# Changing a nanobody against a DUF1476 protein

The target is a DUF1476 domain-containing protein from Rhodospirillaceae.

Target sequence: MSNVFDDRKKAFEAKYQHDEEQRFRLVSHRNHLFGLWAAEALGLTGADAETYARGVVEVELTARGEDAVIGRVLGDLAARGIDIGEGRLRIKLEKCQGQAEARERAHPREPF

Starting nanobody, numbered sequentially along the chain: EVQLVESGGGLVQPGGSLRLSCAASGRTSSIEVMAWFRQAPGQEREFVAGILVKFGANLYADSVRGRFTNSRDNSKNTLYLQMNSLRAEDTAVYYCAASRTFTILGIRRASSYDYWGQGTLVTVSS

Backbone model:
């Protein structure tokens, strides 16, 4: 069963799986931060803000990506007459990405 | 290790409701995602609902969206599935599952889950 080529393939696949899991953990954290910021822009506070942010995270779980997350928030802002366009939302999402990355570095998960 | 124990299954008429519980014990602090799967006779396990533990964010299979509600009580380490408007096709053994990791597509895949309960039978029949 095991040989040099099989061992290299297994190692590559394990690293790729680990990297994908870390990426999705970061994306979920990023979307939660982005949702909290958007909730504030929408005038939501406390439990209502948390509920909104949870909904933003849930958008990504349907495997729709950044465009779906941006579209949801853009639509909600537009419905409230809040003039924050797609370009500014993408910049904010990028900042939330950086915040999520910094947070994960400060609180690394324990290994298996 | 993590142990999962399901309860709340039973016989119910179409249109009825049941609430399933999944009690988690052991080293639960590292669990990132919990989910419900179901398996009807002769079928593979089918994703029903999942939850990201940290954020409480839920994902539902299209066949149950609007009828089933997934929720978690952090203080009791218990996942609940409220099943309303039950139909004959919901008849299955329902399994609770948990994983220490996830990918967005992997939430729906049984092979992504490390821990499983023994299941609880739900029968919807008149």
């Amino acid at each position: 069963m095991s040989n040099v080529f099989d061992d290299r393939k297994k190692a590559f696949e394990a690293k790729y799986q680990h990297d994908e899991e870390q990426r999705f953990r970061l994306v979920s954290h990023r979307n939660h931060l982005f949702g909290l910021w958007a909730a504030e822009a929408l005038g939501l506070t406390g439990a209502d803000a948390e509920t909104y942010a949870r909904g933003v995270v849930e958008v990504e779980l349907t495997a729709r990506g950044e465009d779906a997350v941006i579209g949801r928030v853009l639509g909600d802002l537009a419905a409230r007459g809040i003039d924050i366009g797609e370009g500014r939302l993408r910049i904010k999402l990028e900042k939330c990405q950086g915040q999520a990355e910094a947070r994960e570095r400060a609180h690394p998960r324990e290994p298996f | 290790e993590v142990q999962l124990v399901e309860s709340g299954g039973g016989l119910v008429q179409p249109g009825g409701s049941l609430r399933l519980s999944c009690a988690a014990s052991g080293r639960t602090s590292s669990i990132e995602v919990m989910a419900w799967f179901r398996q009807a006779p002769g079928q593979e396990r089918e994703f029903v609902a999942g939850i990201l533990v940290k954020f409480g964010a839920n994902l539902y299979a299209d066949s149950v969206r609007g009828r089933f509600t997934n929720s978690r009580d952090n203080s009791k380490n218990t996942l609940y599935l409220q099943m309303n408007s039950l139909r004959a096709e919901d008849t299955a053994v329902y399994y609770c599952a948990a994983s220490r990791t996830f990918t967005i597509l992997g939430i729906r895949r049984a092979s992504s889950y490390d821990y499983w309960g023994q299941g609880t039978l739900v029968t919807v029949s008149s």

All structures and outcomes here are predicted by a model, and none has been tested by experiment.

## 1. F55Y + I104L

Problem: The starting nanobody is the first template, the best design so far. How does it respond to F55Y + I104L, in binding loops CDR2 and CDR3?

Solution: The design ranks higher and becomes the template. Tyr55 keeps phenylalanine's contacts with target Ser28 and His32 and its backbone hydrogen bond to Arg54, but leaves His29. Leu104 stays against target Phe24 and Leu61 while losing Glu60, and binder Ile107 now reaches Phe24. A better fit to this hydrophobic patch may help, though neither change is tested alone.

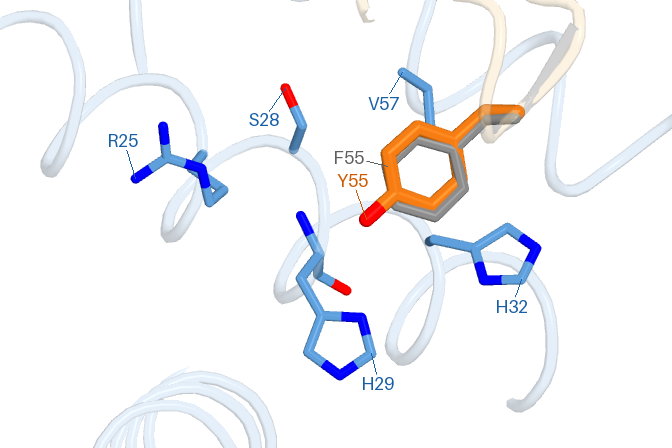
F55Y near target Ser28, His29 and His32, with the old side chain gray, the new one orange and target residues blue. In every panel, a dashed line is a polar contact in that particular model; only those that persist from model to model count as bonds in the text.

## 2. Y55F + T101I

Problem: What happens when Y55F + T101I removes a hydroxyl from each of CDR2 and CDR3?

Solution: Predicted binding is worse. Phe55 regains target His29 but loses the backbone hydrogen bond to Arg54, and binder Ile107 leaves target Phe24. Ile101 lies against target Glu21 as threonine does. A hydrocarbon may suit that acidic neighbor less well, but either change could be responsible.

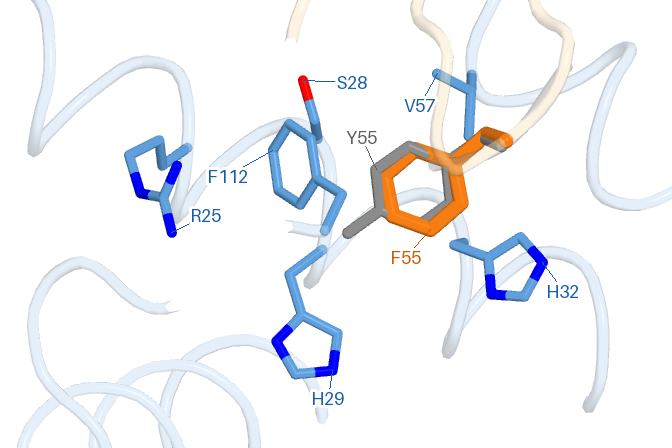
Y55F beside target Ser28, His29 and His32.

## 3. G56N + I107F

Problem: G56N + I107F enlarges a residue in CDR2 and another in CDR3. Where does this design rank?

Solution: It ranks far below the template. Gly56 only grazes target Arg54 and Glu58, whereas Asn56 rests against Arg54 and makes a backbone hydrogen bond to it. Position 107 trades target Phe24 for Leu61, and binder Lys54 comes close to target Arg103. Repulsion between those positive charges, or the lost Phe24 contact, may outweigh the new bond.

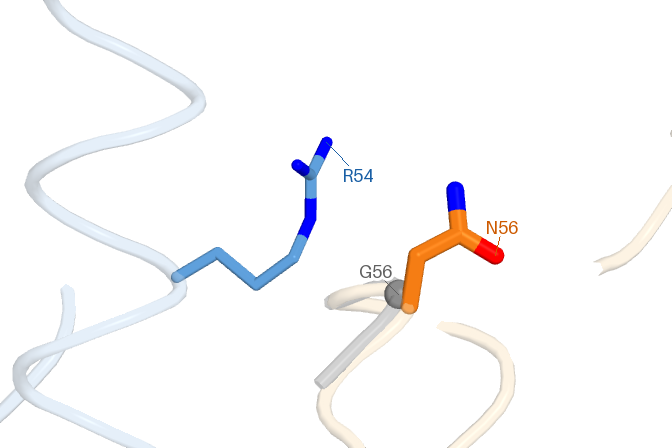
G56N next to target Arg54.

## 4. Y55F + L104G

Problem: How does Y55F + L104G fare, restoring phenylalanine in CDR2 and placing glycine in CDR3?

Solution: By the model, it is less likely to bind. Leu104 bridges target Phe24 and Leu61, which glycine hardly reaches, and binder Ile107 shifts from Phe24 to Leu61. Phe55 adds contacts with target His29 and Val57. Emptying the hydrophobic patch is a plausible cost, although the change at 55 may contribute.

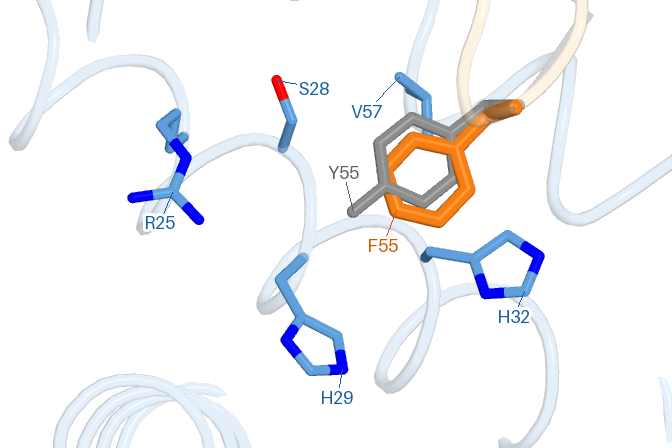
Y55F among target Ser28, His29, His32 and Val57.

## 5. Y55Q + L59E + I107K

Problem: What follows from Y55Q + L59E + I107K, which makes CDR2 and CDR3 more polar?

Solution: The design ranks far lower, and the model cannot place it reliably. In the template, Tyr55 meets target Ser28 and His32, Leu59 meets target Leu61, and Ile107 meets target Phe24. Charged groups are costly to bury against such nonpolar partners as Leu61 and Phe24, which may explain the drop.

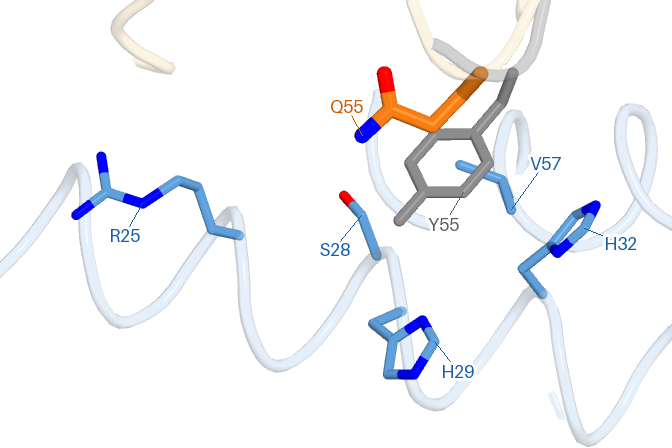
Y55Q with target Ser28, His29 and His32.

## 6. L52K + T103I

Problem: L52K + T103I adds a charge to CDR2 and a hydrophobic residue to CDR3. Is binding predicted to be better or worse?

Solution: The prediction is far worse, with no dependable pose. The template's Leu52 touches target Phe24 and Leu61, while its Thr103 touches target Glu20 and Glu21. Both changes appear mismatched, offering a charge to the nonpolar surface and a hydrocarbon to the acidic one.

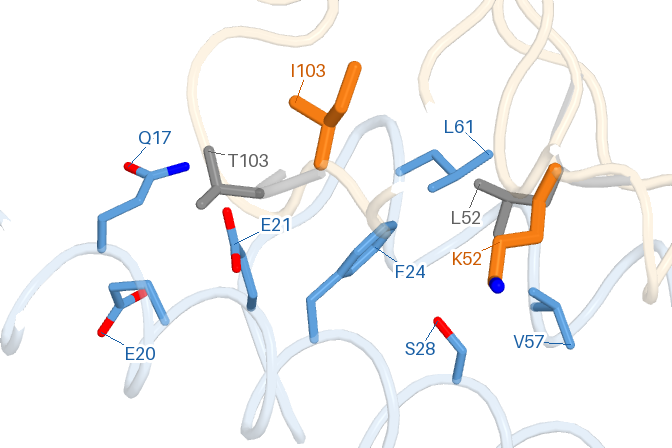
L52K + T103I laid onto the template's pose, near target Glu20, Glu21, Phe24 and Leu61.

## 7. N58S + T103N

Problem: How do the polar exchanges N58S + T103N, in CDR2 and CDR3, affect the ranking?

Solution: They lower it. Ser58 preserves the backbone hydrogen bond to target Glu58. Thr103 sits against target Glu20 and Glu21, but Asn103 merely brushes Glu20 and Phe24. Binder Tyr55 gains a hydrogen bond to target His29, and binder Phe102 reaches target Arg25 and Ser28. The looser fit at 103 may cost more than these gains return.

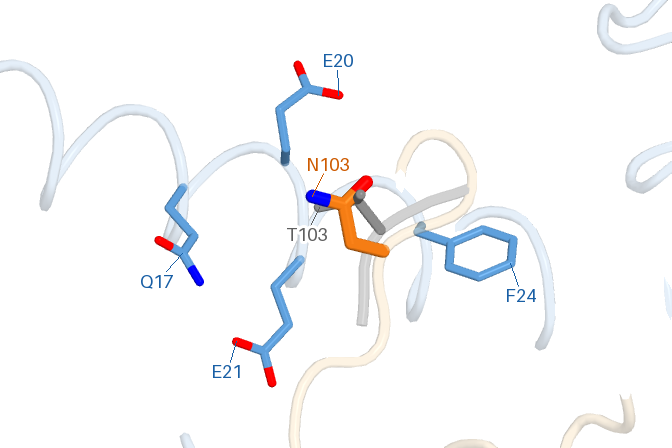
T103N beside target Glu20, Glu21 and Phe24.

## 8. A57N + L59G

Problem: Within CDR2, A57N + L59G enlarges one side chain and removes another. What is the result?

Solution: The design is far less likely to bind, by the model, and its placement is uncertain. The template's small Ala57 fits against target Val57 and Glu58, where asparagine may be crowded. Glycine also lacks the side chain with which binder Leu59 covers target Leu61.

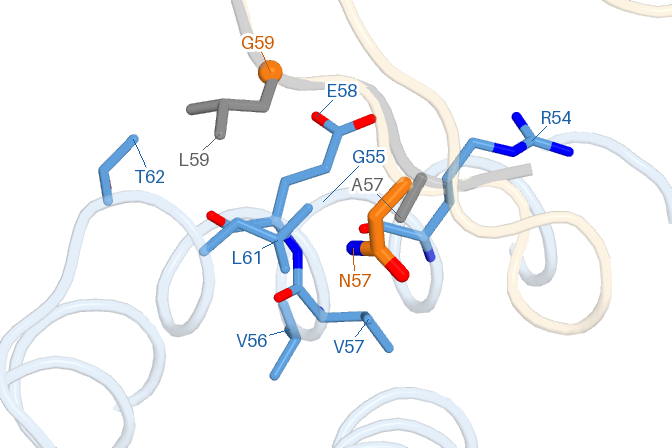
A57N + L59G overlaid on the template's pose, with target Val57, Glu58 and Leu61.

## 9. L52F + Y55F + T101Q

Problem: Where does L52F + Y55F + T101Q rank, with phenylalanines in CDR2 and glutamine in CDR3?

Solution: It ranks far lower, and no trustworthy pose emerges. Phe55 allows a defined pose in earlier designs, so suspicion falls on the other changes. A ring may not fit where Leu52 meets target Phe24 and Leu61, or glutamine may be too long where Thr101 meets target Glu21.

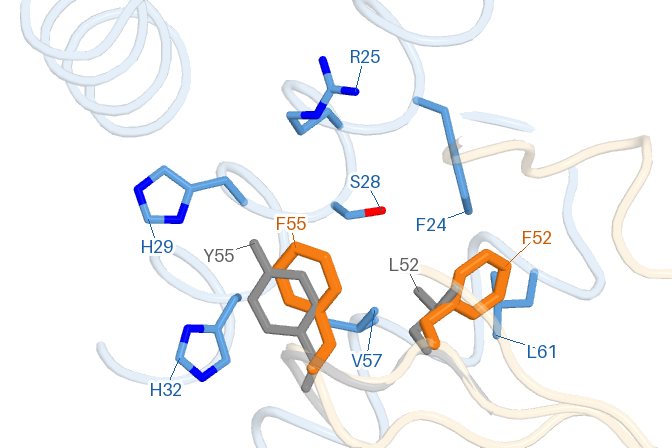
L52F + Y55F placed on the template's pose, near target Phe24, Ser28, His32 and Leu61.

## 10. Y55L + G56P

Problem: What does Y55L + G56P do at adjacent CDR2 positions?

Solution: It makes predicted binding far worse and leaves the pose unresolved. Leucine lacks the flat ring that Tyr55 lays against target Ser28 and His32. Gly56 makes little contact, but it may permit a backbone turn that rigid proline cannot adopt.

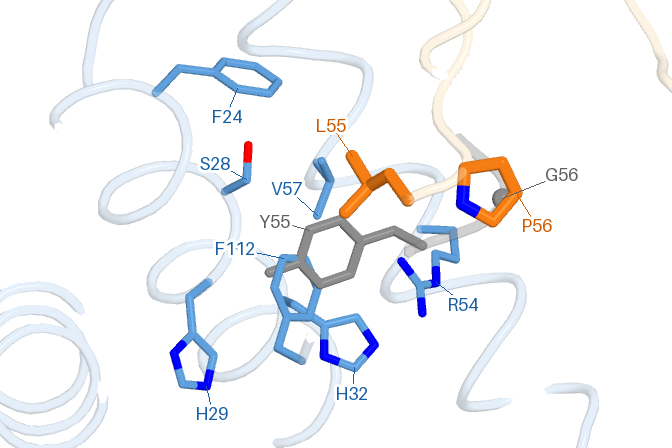
Y55L + G56P near target Ser28, His29, His32 and Arg54.

## 11. Y55T + L59S

Problem: Y55T + L59S puts small hydroxyl-bearing residues in CDR2. How does it compare with the template?

Solution: Its rank is far lower, and the model settles on no reliable arrangement. Threonine and serine are probably too short to replace Tyr55 against target Ser28 and His32, and Leu59 against target Leu61. Their separate costs are unknown.

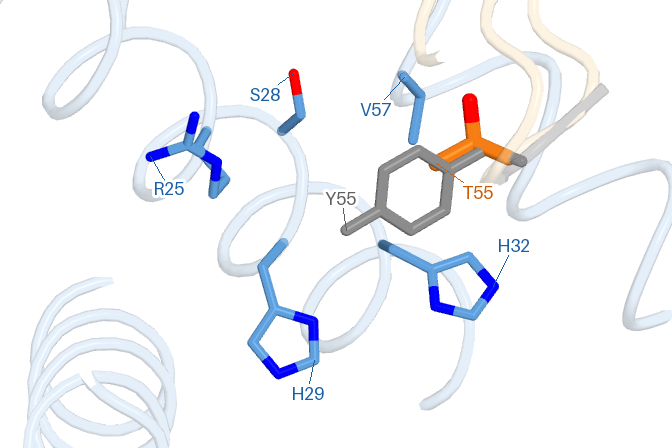
Y55T superimposed on the template's pose, beside target Ser28, His29 and His32.

## 12. L52S + R108A

Problem: What is expected when L52S + R108A shortens side chains in CDR2 and CDR3?

Solution: The model finds binding far less likely and gives no credible pose. Serine gives up the hydrophobic bulk that Leu52 sets against target Phe24 and Leu61. Binder Arg108 hydrogen-bonds to the backbone of that same Leu61, so the pair may loosen the hold of both loops there.

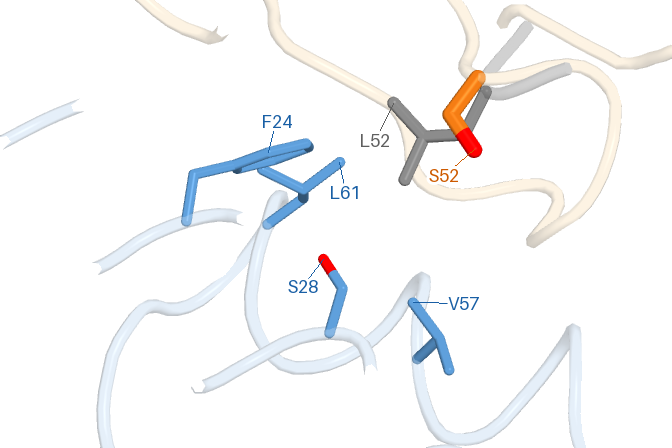
L52S with target Phe24, Ser28, Val57 and Leu61.

## 13. T101N + F102Y

Problem: How does T101N + F102Y, at neighboring CDR3 positions, alter predicted binding?

Solution: The design is predicted to bind better and takes over as the template. Asn101 stays against target Glu21 and adds a hydrogen bond to Arg109. Tyr102 retains target Phe24 and adds a hydrogen bond to Ser28. Binder Arg100 also gains a backbone hydrogen bond to target Arg109.

These polar links apparently outweigh the losses: binder Glu32's salt bridge with target Arg25, binder Leu52's contact with target Phe24, and binder Tyr55's backbone hydrogen bond to target Arg54. The credit cannot be divided between the changes.

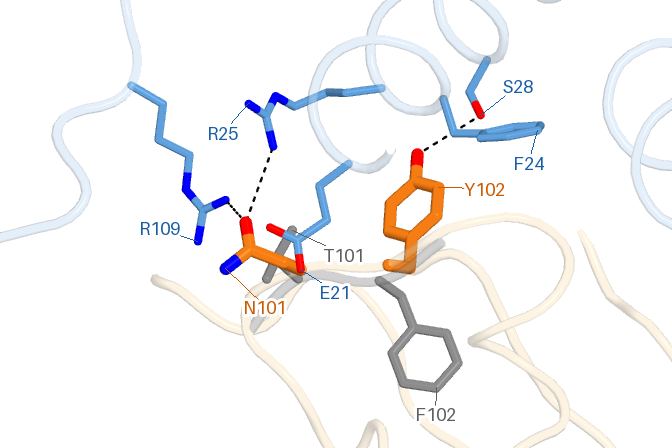
T101N + F102Y among target Glu21, Phe24, Ser28 and Arg109.

## 14. L59G + L104N

Problem: On the new template, L59G + L104N replaces a leucine in each of CDR2 and CDR3. What happens?

Solution: The design falls far down the ranking. Gly59 scarcely reaches target Leu61. Leu104 contacts target Phe24, Leu61 and Arg64, whereas Asn104 turns to target Glu20 and Arg23, hydrogen-bonding to the latter. Binder Tyr55 loses its hold on target His29, and binder Arg100 its backbone bond to target Arg109. Gains elsewhere, including binder Glu32's restored salt bridge, seem unable to replace the leucines' hydrophobic packing.

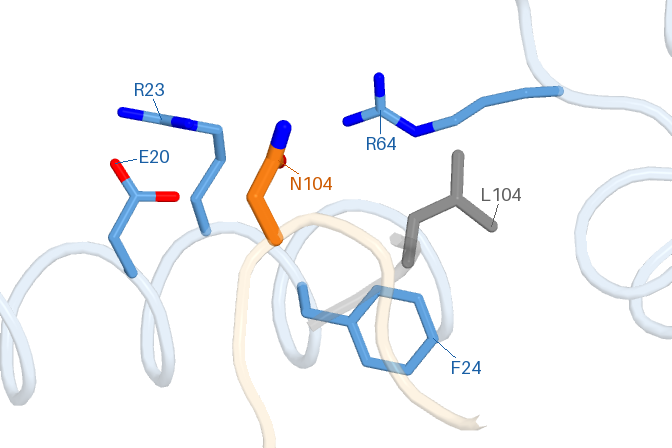
L104N near target Glu20, Arg23, Phe24 and Arg64, with the template laid onto the new pose.

## 15. G56S + R108Y

Problem: How does the model judge G56S + R108Y, in CDR2 and CDR3 respectively?

Solution: It predicts far worse binding. Ser56 makes fuller contact with target Arg54 than glycine does, and Tyr108 keeps the hydrogen bond to the backbone of target Leu61. The contacts do not explain this result. Glycine's flexibility or arginine's charge may matter in ways they do not show.

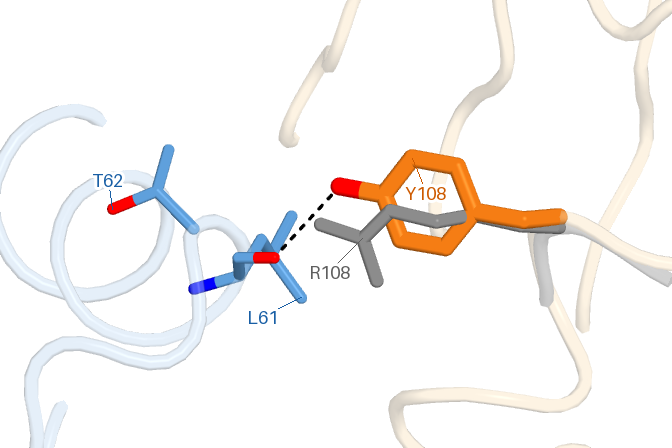
R108Y beside target Leu61 and Thr62.

## 16. N58T + N101D + Y102A

Problem: N58T + N101D + Y102A brings threonine to CDR2, and an acid and an alanine to CDR3. Where does it rank?

Solution: It ranks higher, so all three changes enter the template. Thr58 keeps the backbone hydrogen bond to target Glu58 and adds further hydrogen bonding to it. Asp101 turns the hydrogen bond with target Arg109 into a salt bridge, though it sits near the like-charged target Glu21. Ala102 loses the bond to target Ser28 but still touches Phe24, which binder Leu52 and Ile107 now reach again. Charge pairing and closer packing around Phe24 may both help, but no change is isolated.

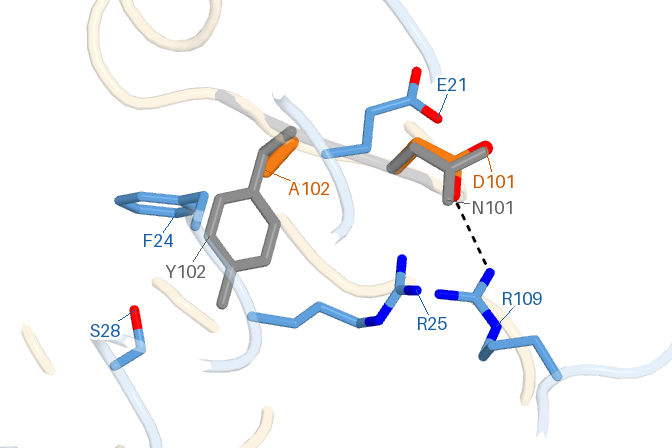
N101D + Y102A with target Glu21, Phe24, Ser28 and Arg109.

## 17. A102Y + A110L

Problem: What comes of A102Y + A110L, which enlarges two CDR3 alanines?

Solution: Binding becomes far less likely, by the model, and the pose shifts. Tyr102 lies against target Arg25 instead of Phe24, while binder position 110 has no consistent target contact before or after. Tyr102 is accommodated in design 13, so size alone is no explanation. It may suit its new neighbors poorly, or Leu110 may reshape the loop.

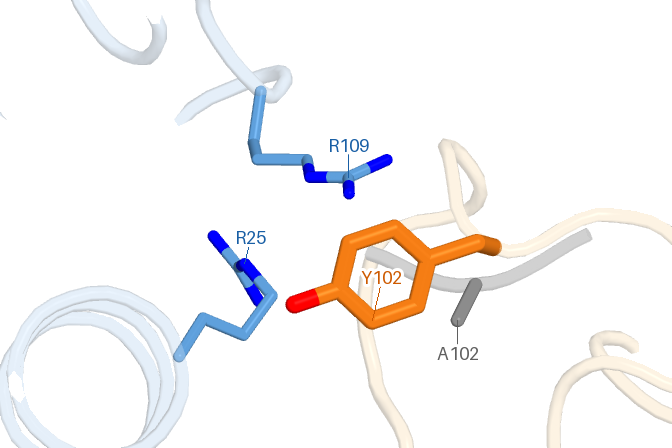
A102Y near target Arg25 and Arg109, with the template overlaid on the new pose.

## 18. L52W + A57D + I107L

Problem: How does L52W + A57D + I107L fare, with a large ring and an acid in CDR2 and an isomer swap in CDR3?

Solution: It ranks far lower and cannot be positioned with confidence. Tryptophan may overfill Leu52's place against target Phe24 and Leu61, and binder Asp57 would likely be repelled by target Glu58. Replacing Ile107, which touches target Phe24, looks milder, but its effect cannot be separated.

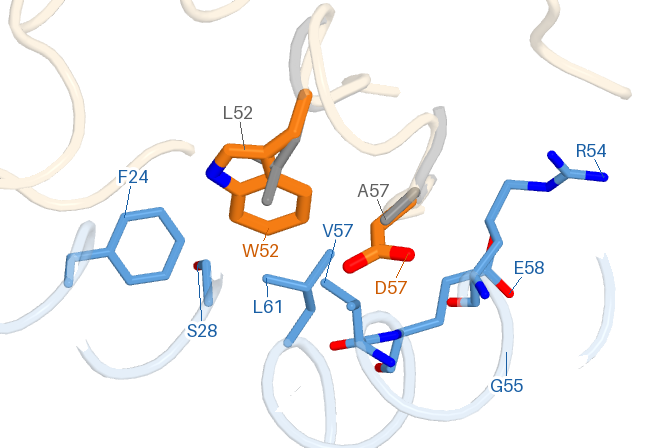
L52W + A57D laid onto the template's pose, near target Phe24, Val57, Glu58 and Leu61.

## What this target wants from a binder

Design 16 is the best overall. It carries F55Y + N58T + T101D + F102A + I104L, ranks far above the starting nanobody and has a confidently predicted interface.

Final sequence: EVQLVESGGGLVQPGGSLRLSCAASGRTSSIEVMAWFRQAPGQEREFVAGILVKYGATLYADSVRGRFTNSRDNSKNTLYLQMNSLRAEDTAVYYCAASRDATLLGIRRASSYDYWGQGTLVTVSS

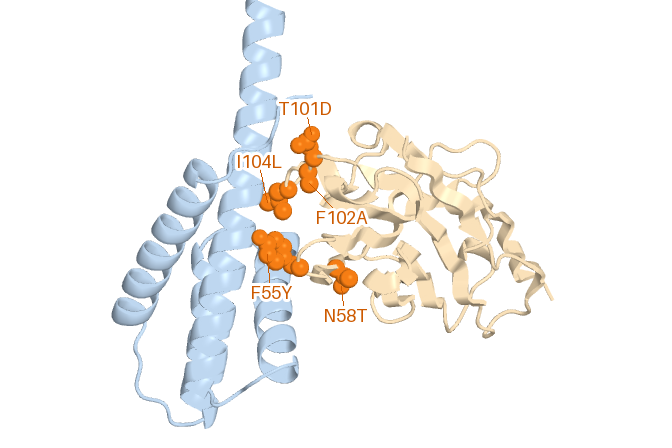
The final complex, with the target pale blue, the binder pale orange and side chains that differ from the start as orange spheres.

The predictions favor aliphatic cover over target Phe24 and Leu61. Binder Leu52 and Leu104 touch both, binder Leu59 covers Leu61, and binder Ala102 and Ile107 meet Phe24. In CDR2 they also favor tyrosine at 55 against target Ser28, His29 and His32, glycine at 56, and a small residue at 57 against target Val57 and Glu58.

Around this core they favor matched polar partners. Binder Glu32 and Asp101 form salt bridges with target Arg109, and binder Arg100 engages the target loop at Arg109, Glu110 and Phe112. Binder Thr58 hydrogen-bonds to target Glu58, binder Thr103 rests against target Glu20 and Glu21, and binder Arg108 bonds to the backbone of target Leu61.

The predictions disfavor designs that put polar residues or glycine in place of the core leucines, rings at 52, or larger residues at 56 or 57, and those that replace Thr103 or Arg108 or remove the ring at 55. Every design combines changes, so these preferences for single positions remain inferences.